Q: What is the target, and where is the site?

A: It is an ABC transporter ATP-binding protein, or possibly one domain of it. The site is mostly helices and loops, mixing hydrophobic and charged side chains.

Q: The target sequence is: MLAIEDLHLRRGAGADAYEVELPALRLRAGEVVAVVGDSGCGKSTLLEGVGLLLTPQRLGSYRLGDCASVGQWALRGDDRALAGLRARQLGFVLQSGGLLPYLSAFENLVLPRRLAGLALRDAHLDYAIEALNLGGLLHKMPAALSIGERQRVACVRAMAHGPQLLLADEPTSALDPDNARRLFGLFLELARRREMACLVVSHDRALVREFGLPELAARLGPRKSVFTLAGAAP

The starting binder, a nanobody, is: QVQLVESGGGLVQPGGSLRLSCAASGFDLDDDFNTWVRQAPGKGPEWIAVIDFDGNTHRTDSTKGRFTISRDNAKNTLYLQMTSLKPEDTALYYCAKYDIGYLFILYRGPGTQVTVSS

Backbone model:
Amino acid sequence: MLAIEDLHLRRGAGADAYEVELPALRLRAGEVVAVVGDSGCGKSTLLEGVGLLLTPQRLGSYRLGDCASVGQWALRGDDRALAGLRARQLGFVLQSGGLLPYLSAFENLVLPRRLAGLALRDAHLDYAIEALNLGGLLHKMPAALSIGERQRVACVRAMAHGPQLLLADEPTSALDPDNARRLFGLFLELARRREMACLVVSHDRALVREFGLPELAARLGPRKSVFTLAGAAP
Amino acid sequence: QVQLVESGGGLVQPGGSLRLSCAASGFDLDDDFNTWVRQAPGKGPEWIAVIDFDGNTHRTDSTKGRFTISRDNAKNTLYLQMTSLKPEDTALYYCAKYDIGYLFILYRGPGTQVTVSS
Repeated sequence: MLAIEDLHLRRGAGADAYEVELPALRLRAGEVVAVVGDSGCGKSTLLEGVGLLLTPQRLGSYRLGDCASVGQWALRGDDRALAGLRARQLGFVLQSGGLLPYLSAFENLVLPRRLAGLALRDAHLDYAIEALNLGGLLHKMPAALSIGERQRVACVRAMAHGPQLLLADEPTSALDPDNARRLFGLFLELARRREMACLVVSHDRALVREFGLPELAARLGPRKSVFTLAGAAP
Repeated sequence: QVQLVESGGGLVQPGGSLRLSCAASGFDLDDDFNTWVRQAPGKGPEWIAVIDFDGNTHRTDSTKGRFTISRDNAKNTLYLQMTSLKPEDTALYYCAKYDIGYLFILYRGPGTQVTVSS
């Protein structure tokens, strides 16, 4: 379970600073919420803040599972505590796939398990490899993979270590519509199977609606975006 | 608070050698992947060599084994030993820290210029 209250983020300095606010967000295990809004409204800034990569300007609380200390670490910039939490409990999917070019597909997808001190394979990882049809790709270097193949590897990598929270930034935007729908559906199914909460940035409103995802939408102000769940009273 | 500061660049003739250093503060180099990246004028960044938290190293094929990454954990310093330098190695060289869970560069130094010319 993720619970965030009163998160305020700032990008830039002085009069040119852009602010992103998240008054409240709660995700239960297995719950998926989509972050939507126009380009430049701070969706990636929000994801970085929730992902503990950007020190908040203000934060009321941040709870992940049984850990209530996350907010204190975030406000003080405790990089070692945050890096440890990210490595064990967060999974990330980048729009570009983000595979390390000097590692094979297999080496990329098990990397979060190495960082967490886990055995490289387990039954859950093997299931995900099969579900996303990666078996024939494991030995290949990223340069030999198509964009769709790289995204499938990145999706499995993000969940390989069994995190509580998945953060995905436009995970299917580089794919044609049919492949995007298929990968998105498999990604969400795998996350739900392991009861991972998921926050997904997507510009594809039709896809978000097809999967019935609640929408966390930006309300724009002067140099500011406030993200609220659709249908919430102001 | 996290800082990376490169040094050791300069003008060198073809065939020469240089050792680049990257002094790190605010974090321990052996907690993550550390990499050397270069960027020639008008080109995109090119990764050169990486050393992981277990001490395993990888290097790009384009340098044909002429560049070697190493790390001194006691001094919290990353090194790049460059040999048999060629004009095409002319670039800004910088060290970088990744967050492996996020899979992109969180921090980089300002870089040190290497110029290979007669």

How are its variants judged?

A: All structures and outcomes here come from computed predictions, with no affinity measured. Each step modifies the baseline, the best design so far. Numbering runs sequentially along each chain, without an antibody scheme.

Q: Take Phe33→Arg, Asp52→Leu, Phe53→Tyr and Tyr98→Phe in the binder. Phe33 touches target Leu100, Tyr102 and Leu111; Asp52 pairs with target Arg114; Phe53 meets target Arg114 and Leu115; Tyr98 meets target Leu100. What happens?

A: Predicted affinity falls sharply, and no reliable pose emerges. Putting a charge among leucines while removing a salt bridge may be responsible.

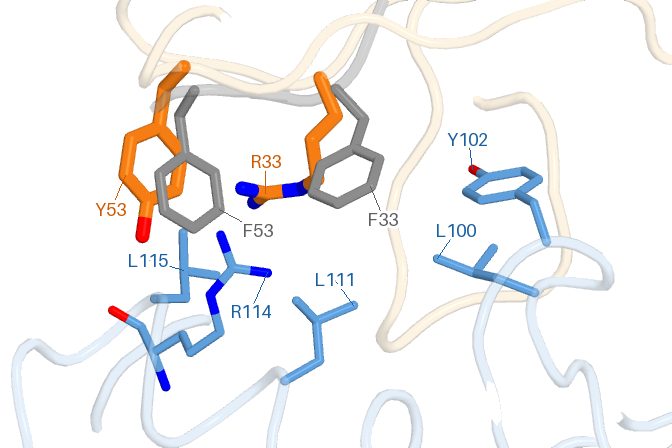
Phe33→Arg and Phe53→Tyr are overlaid on the baseline pose near target Leu111 and Arg114, with old side chains gray, new ones orange and target residues blue. Throughout, dashed lines are the polar contacts of just the one model drawn; the discussion ignores those that don't recur across predictions.

Q: What about Asp31→Thr, Asp52→Asn, Asp54→Ala and Asp99→Gly? Asp31 has no stable contact, Asp52 and Asp54 form salt bridges with target Arg114, and Asp99 pairs with target Arg86 and touches target Leu53.

A: These are expected to reduce affinity. The pose is uncertain, but losing acids that face arginines is a plausible cost.

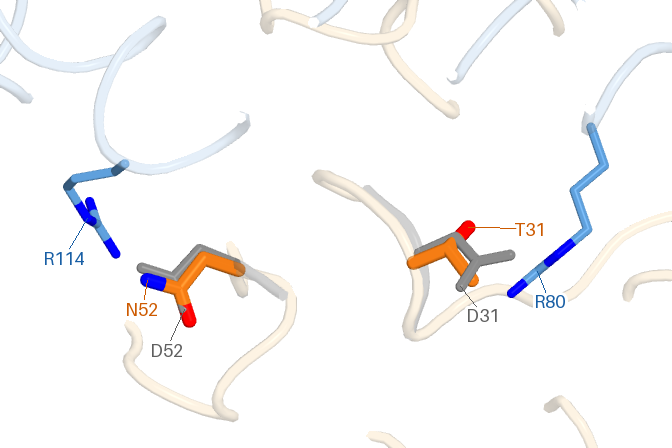
Asp31→Thr and Asp52→Asn are overlaid on the baseline pose with target Arg80 and Arg114.

Q: And Asp52→Gln alone, at that bridge to target Arg114?

A: Predicted affinity is about unchanged, so Asp52 stays. Glutamine hydrogen-bonds to the same arginine, suggesting that a neutral polar partner suffices while binder Asp54 remains.

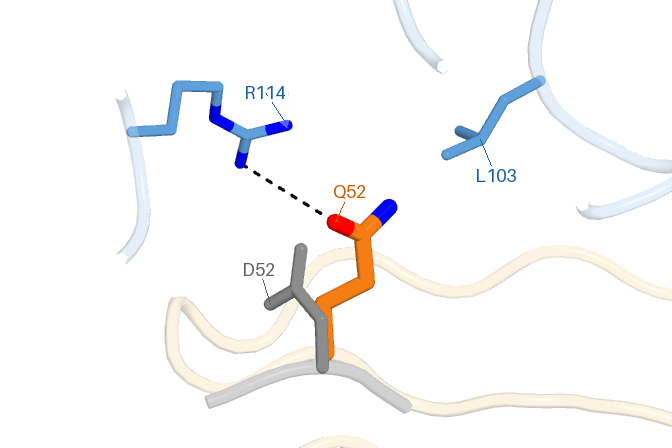
Asp52→Gln appears with target Leu103 and Arg114.

Q: How do Phe53→Tyr and Tyr98→Ile fare? The first ring rests against target Arg114 and Leu115, the second against target Leu100.

A: Predicted affinity falls. Disturbed packing at either ring could explain it, though there is no dependable pose to inspect.

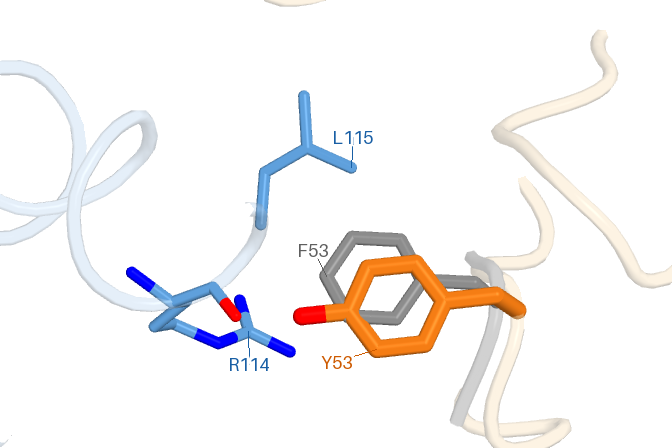
Phe53→Tyr is superimposed on the baseline pose beside target Arg114 and Leu115.

Q: Next come Phe33→Ser, Asp52→Glu, Asp54→Ala and Asp99→Glu, altering the ring by target Leu100 and Leu111 and the acids facing target Arg114 and Arg86.

A: The combination is expected to reduce affinity. Its placement is unclear; lost hydrophobic bulk and disrupted charge pairing may both contribute.

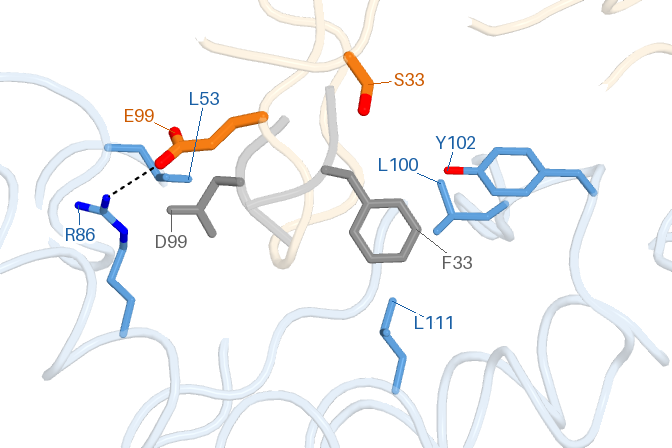
Asp99→Glu and Phe33→Ser appear with target Arg86, Leu100 and Leu111.

Q: What of His58→Lys in CDR2 and Leu103→Ala in CDR3? The histidine touches target Tyr102 and Leu103, while the binder's leucine touches target Arg157.

A: Predicted affinity rises sharply, making this the baseline. Lys58 forms a salt bridge with target Glu107 and hydrogen-bonds to the backbone of target Tyr102. Ala103 settles against target Leu53, Phe92 and Leu94. The pose shifts, bringing binder Phe33, Thr35 and Tyr98 against target Leu103, Tyr102 and Pro101 respectively, although binder Asp99 loses its bridge. Lysine's reach and alanine's small size may allow better seating, but their contributions cannot be separated.

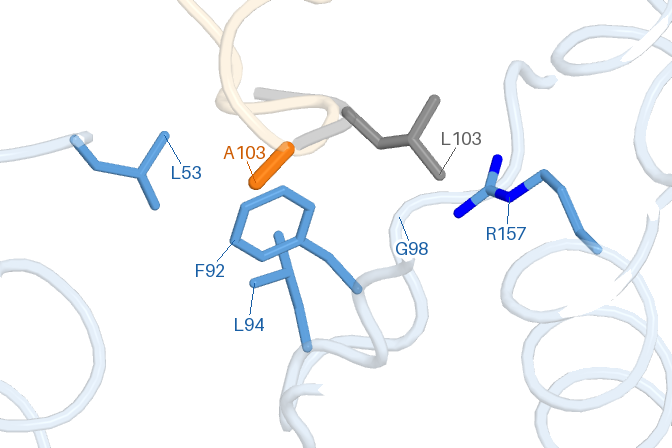
Leu103→Ala is shown with target Leu53, Phe92, Leu94 and Arg157.

Q: From there, consider Phe33→Tyr, Phe53→Gln, Ile100→Ala and Ala103→Met. Phe33 touches target Leu100, Tyr102, Leu103 and Leu111; Phe53 and Ile100 share target Leu115; Ala103 occupies the patch around target Phe92.

A: A large fall in predicted affinity follows. In a shifted pose, Tyr33 keeps only target Leu111, Met103 moves to target Leu111 and Arg157, and binder Lys58 loses its hydrogen bond. Added bulk at 33 or 103 may unseat the binder.

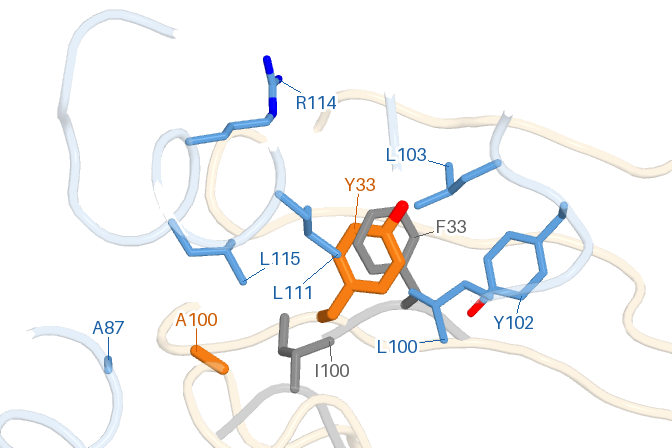
Phe33→Tyr and Ile100→Ala appear with target Ala87, Leu111 and Leu115.

Q: What does Tyr98→Met do alone? That tyrosine lies against target Leu100 and Pro101.

A: It is expected to reduce affinity greatly. Methionine keeps only the leucine contact, the pose shifts, and binder Gly101 loses its backbone hydrogen bond to target Arg86. The tyrosine probably helps position CDR3 in a way a flexible chain cannot.

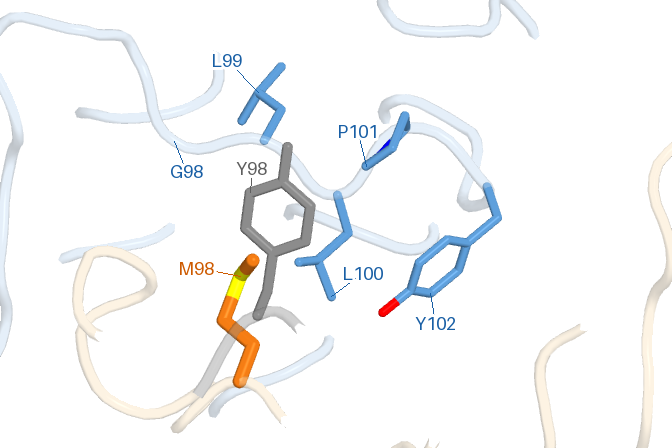
Tyr98→Met is shown with target Leu100, Pro101 and Tyr102.

Q: And Thr35→Met, Phe53→Glu, Ala103→Ile and Phe104→Asp? In order, the old residues touch the target at Tyr102, at Arg114 and Leu115, around Phe92, and at Arg157.

A: Predicted affinity falls. Glu53 pairs with target Arg114, but as the pose shifts, binder Asp54 loses that bridge and binder Phe33 loses some packing. New bridges to target Arg80 apparently cannot compensate.

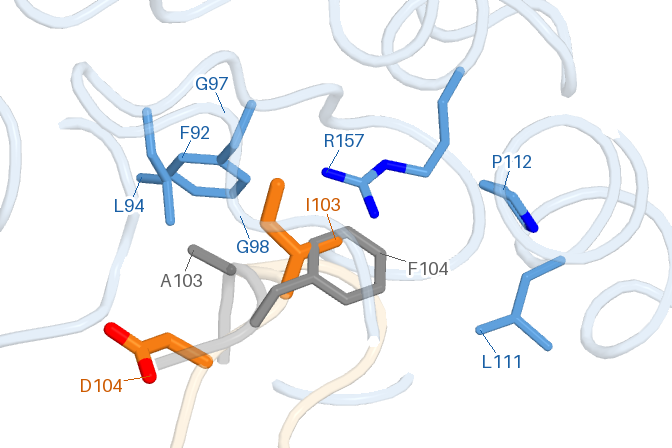
Ala103→Ile and Phe104→Asp appear with target Phe92, Leu94 and Arg157.

Q: Suppose the replacements are Phe33→Leu, Val50→Leu, Phe53→Leu and Tyr98→Asn. Phe53 meets target Arg114 and Leu115; the others line the target loop from Leu100 to Leu103.

A: Then predicted affinity falls steeply. The binder shifts, leaving Leu33 only target Leu111 and its Leu53 only target Leu115. Asn98 hydrogen-bonds to target Tyr102, probably a poor trade for broad aromatic packing.

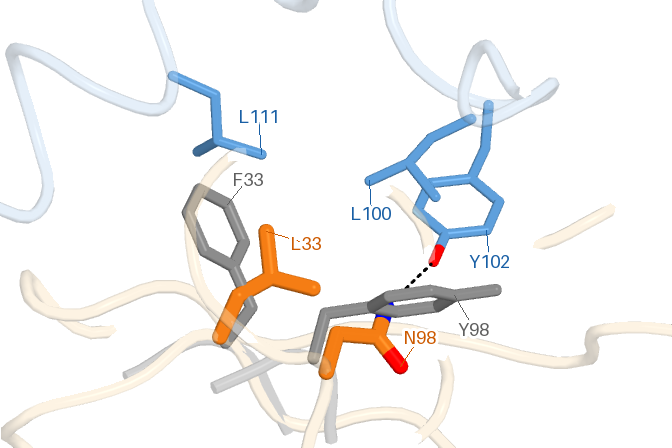
Phe33→Leu and Tyr98→Asn appear near target Leu100, Tyr102 and Leu111, with the old binder overlaid on the new pose.

Q: How about Tyr98→Ile with Phe104→Tyr? Tyr98 contacts target Leu100 and Pro101, and Phe104 contacts target Arg157.

A: This pair is expected to reduce affinity substantially. The binder adopts a different pose, where Ile98 has no consistent partner and Tyr104 hydrogen-bonds to target Glu48. Losing Tyr98 seems the likelier cause, given the methionine result.

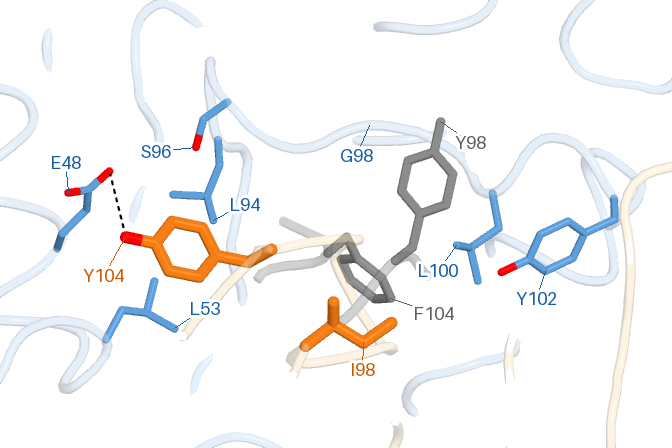
Phe104→Tyr and Tyr98→Ile are shown with target Glu48, Leu94 and Leu100.

Q: What if Phe104→Tyr, at target Arg157, accompanies Lys58→Leu? The lysine holds target Glu107 and the backbone of target Tyr102.

A: Again predicted affinity falls sharply. In a shifted pose, Leu58 only grazes the target and Tyr104 meets target Leu94. Leucine can make neither of lysine's polar bonds, which likely matters.

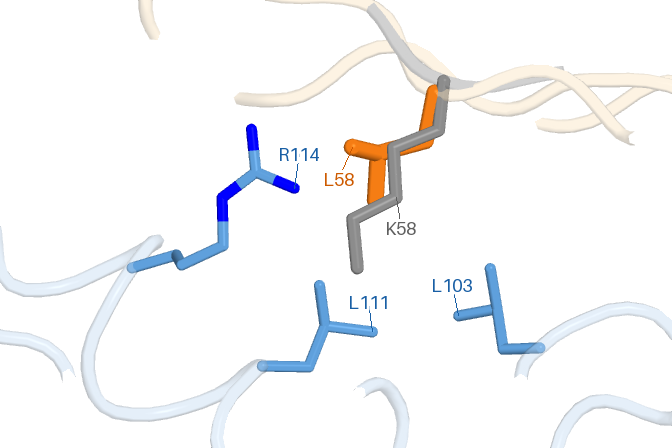
Lys58→Leu appears with target Leu103, Leu111 and Arg114, with the old binder superimposed on the new pose.

Q: Now take Asp54→Trp, Ile100→Leu, Gly101→Asp and Phe104→Asp. Their respective target partners are Arg114, Leu115, Arg86 and Arg157.

A: Together they are expected to reduce affinity greatly. Without a trustworthy pose, contacts cannot say why, though removing a salt bridge and a ring may contribute.

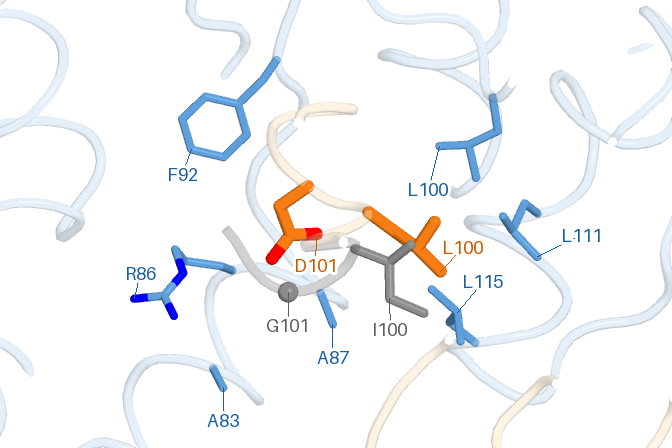
Ile100→Leu and Gly101→Asp are shown with target Arg86, Leu111 and Leu115.

Q: What comes of Phe53→Trp, Ile100→Leu, Tyr102→Arg and Phe104→Tyr? Phe53 touches target Arg114 and Leu115, Ile100 target Leu115, binder Tyr102 target Leu53 and Arg86, and Phe104 target Arg157.

A: Predicted affinity rises, and all four enter the baseline. Trp53 and Tyr104 keep the arginine contacts, while binder Leu100 reaches both target Leu111 and Leu115. Arg102 hydrogen-bonds to the backbone of target Leu53 but sits near the like charge of target Arg86. The added packing and bond may outweigh that repulsion; no single replacement can be credited.

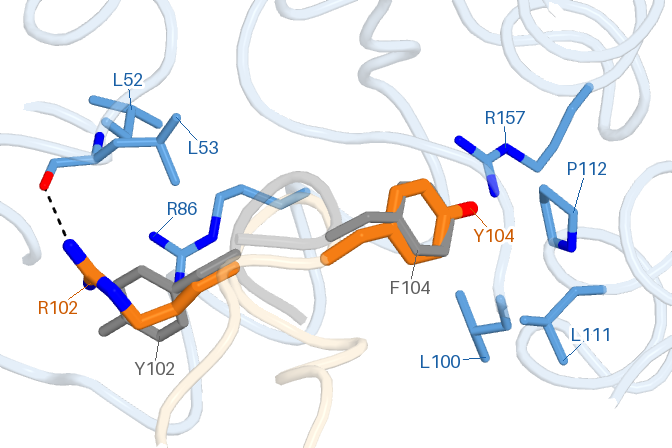
Phe104→Tyr and Tyr102→Arg appear with target Leu53, Arg86 and Arg157.

Q: And Gly101→Arg? The glycine's backbone hydrogen-bonds to target Arg86.

A: It is expected to enhance affinity and is kept. The backbone bond survives, Arg101 lies against target Ala83 and Leu115, and binder Tyr104 gains contact with target Leu94 and a hydrogen bond to target Arg157. Arginine's long hydrocarbon stem probably fills space that glycine leaves empty.

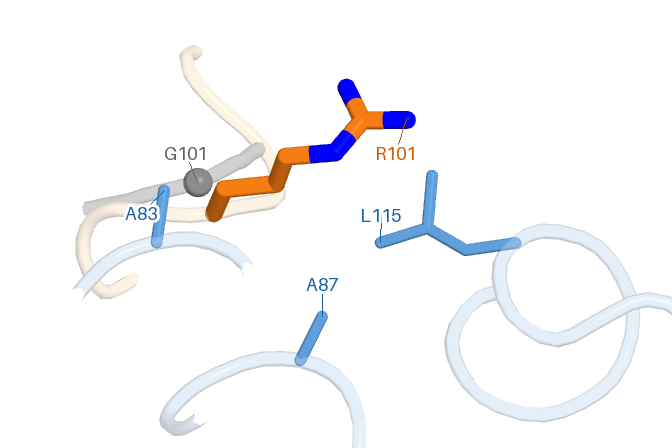
Gly101→Arg is shown with target Ala83, Ala87 and Leu115.

Q: Which design is best overall?

A: That one, with predicted affinity far above the start. It carries Phe53→Trp, His58→Lys, Ile100→Leu, Gly101→Arg, Tyr102→Arg, Leu103→Ala and Phe104→Tyr.

Its sequence is: QVQLVESGGGLVQPGGSLRLSCAASGFDLDDDFNTWVRQAPGKGPEWIAVIDWDGNTKRTDSTKGRFTISRDNAKNTLYLQMTSLKPEDTALYYCAKYDLRRAYILYRGPGTQVTVSS

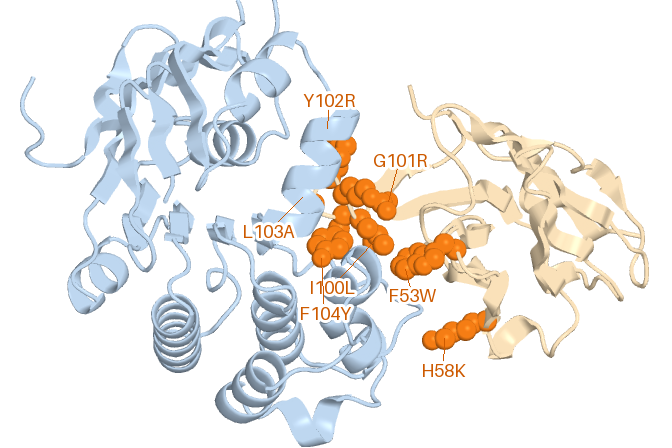
The final complex shows the target in pale blue, the binder in pale orange and the changed side chains as orange spheres.

Q: So what does this target want from a binder?

A: The predictions favor aromatic cover for the target loop from Leu100 to Leu103, supplied by binder Phe33, Trp47 and Tyr98. In CDR2 they favor Lys58 facing target Glu107, and a ring at 53 flanked by acids around target Arg114, although glutamine serves at 52. In CDR3 they favor leucine at 100 against target leucines, long arginines at 101 and 102 (the latter pairing with target Asp79 in the final model), a small alanine at 103 by target Phe92, and a ring at 104 on target Arg157.

They disfavor replacing Tyr98. Steps that replace Phe33, remove Lys58 or Asp54, enlarge Ala103 or put aspartate at 104 also lower predicted affinity, but those warnings rest on combined replacements.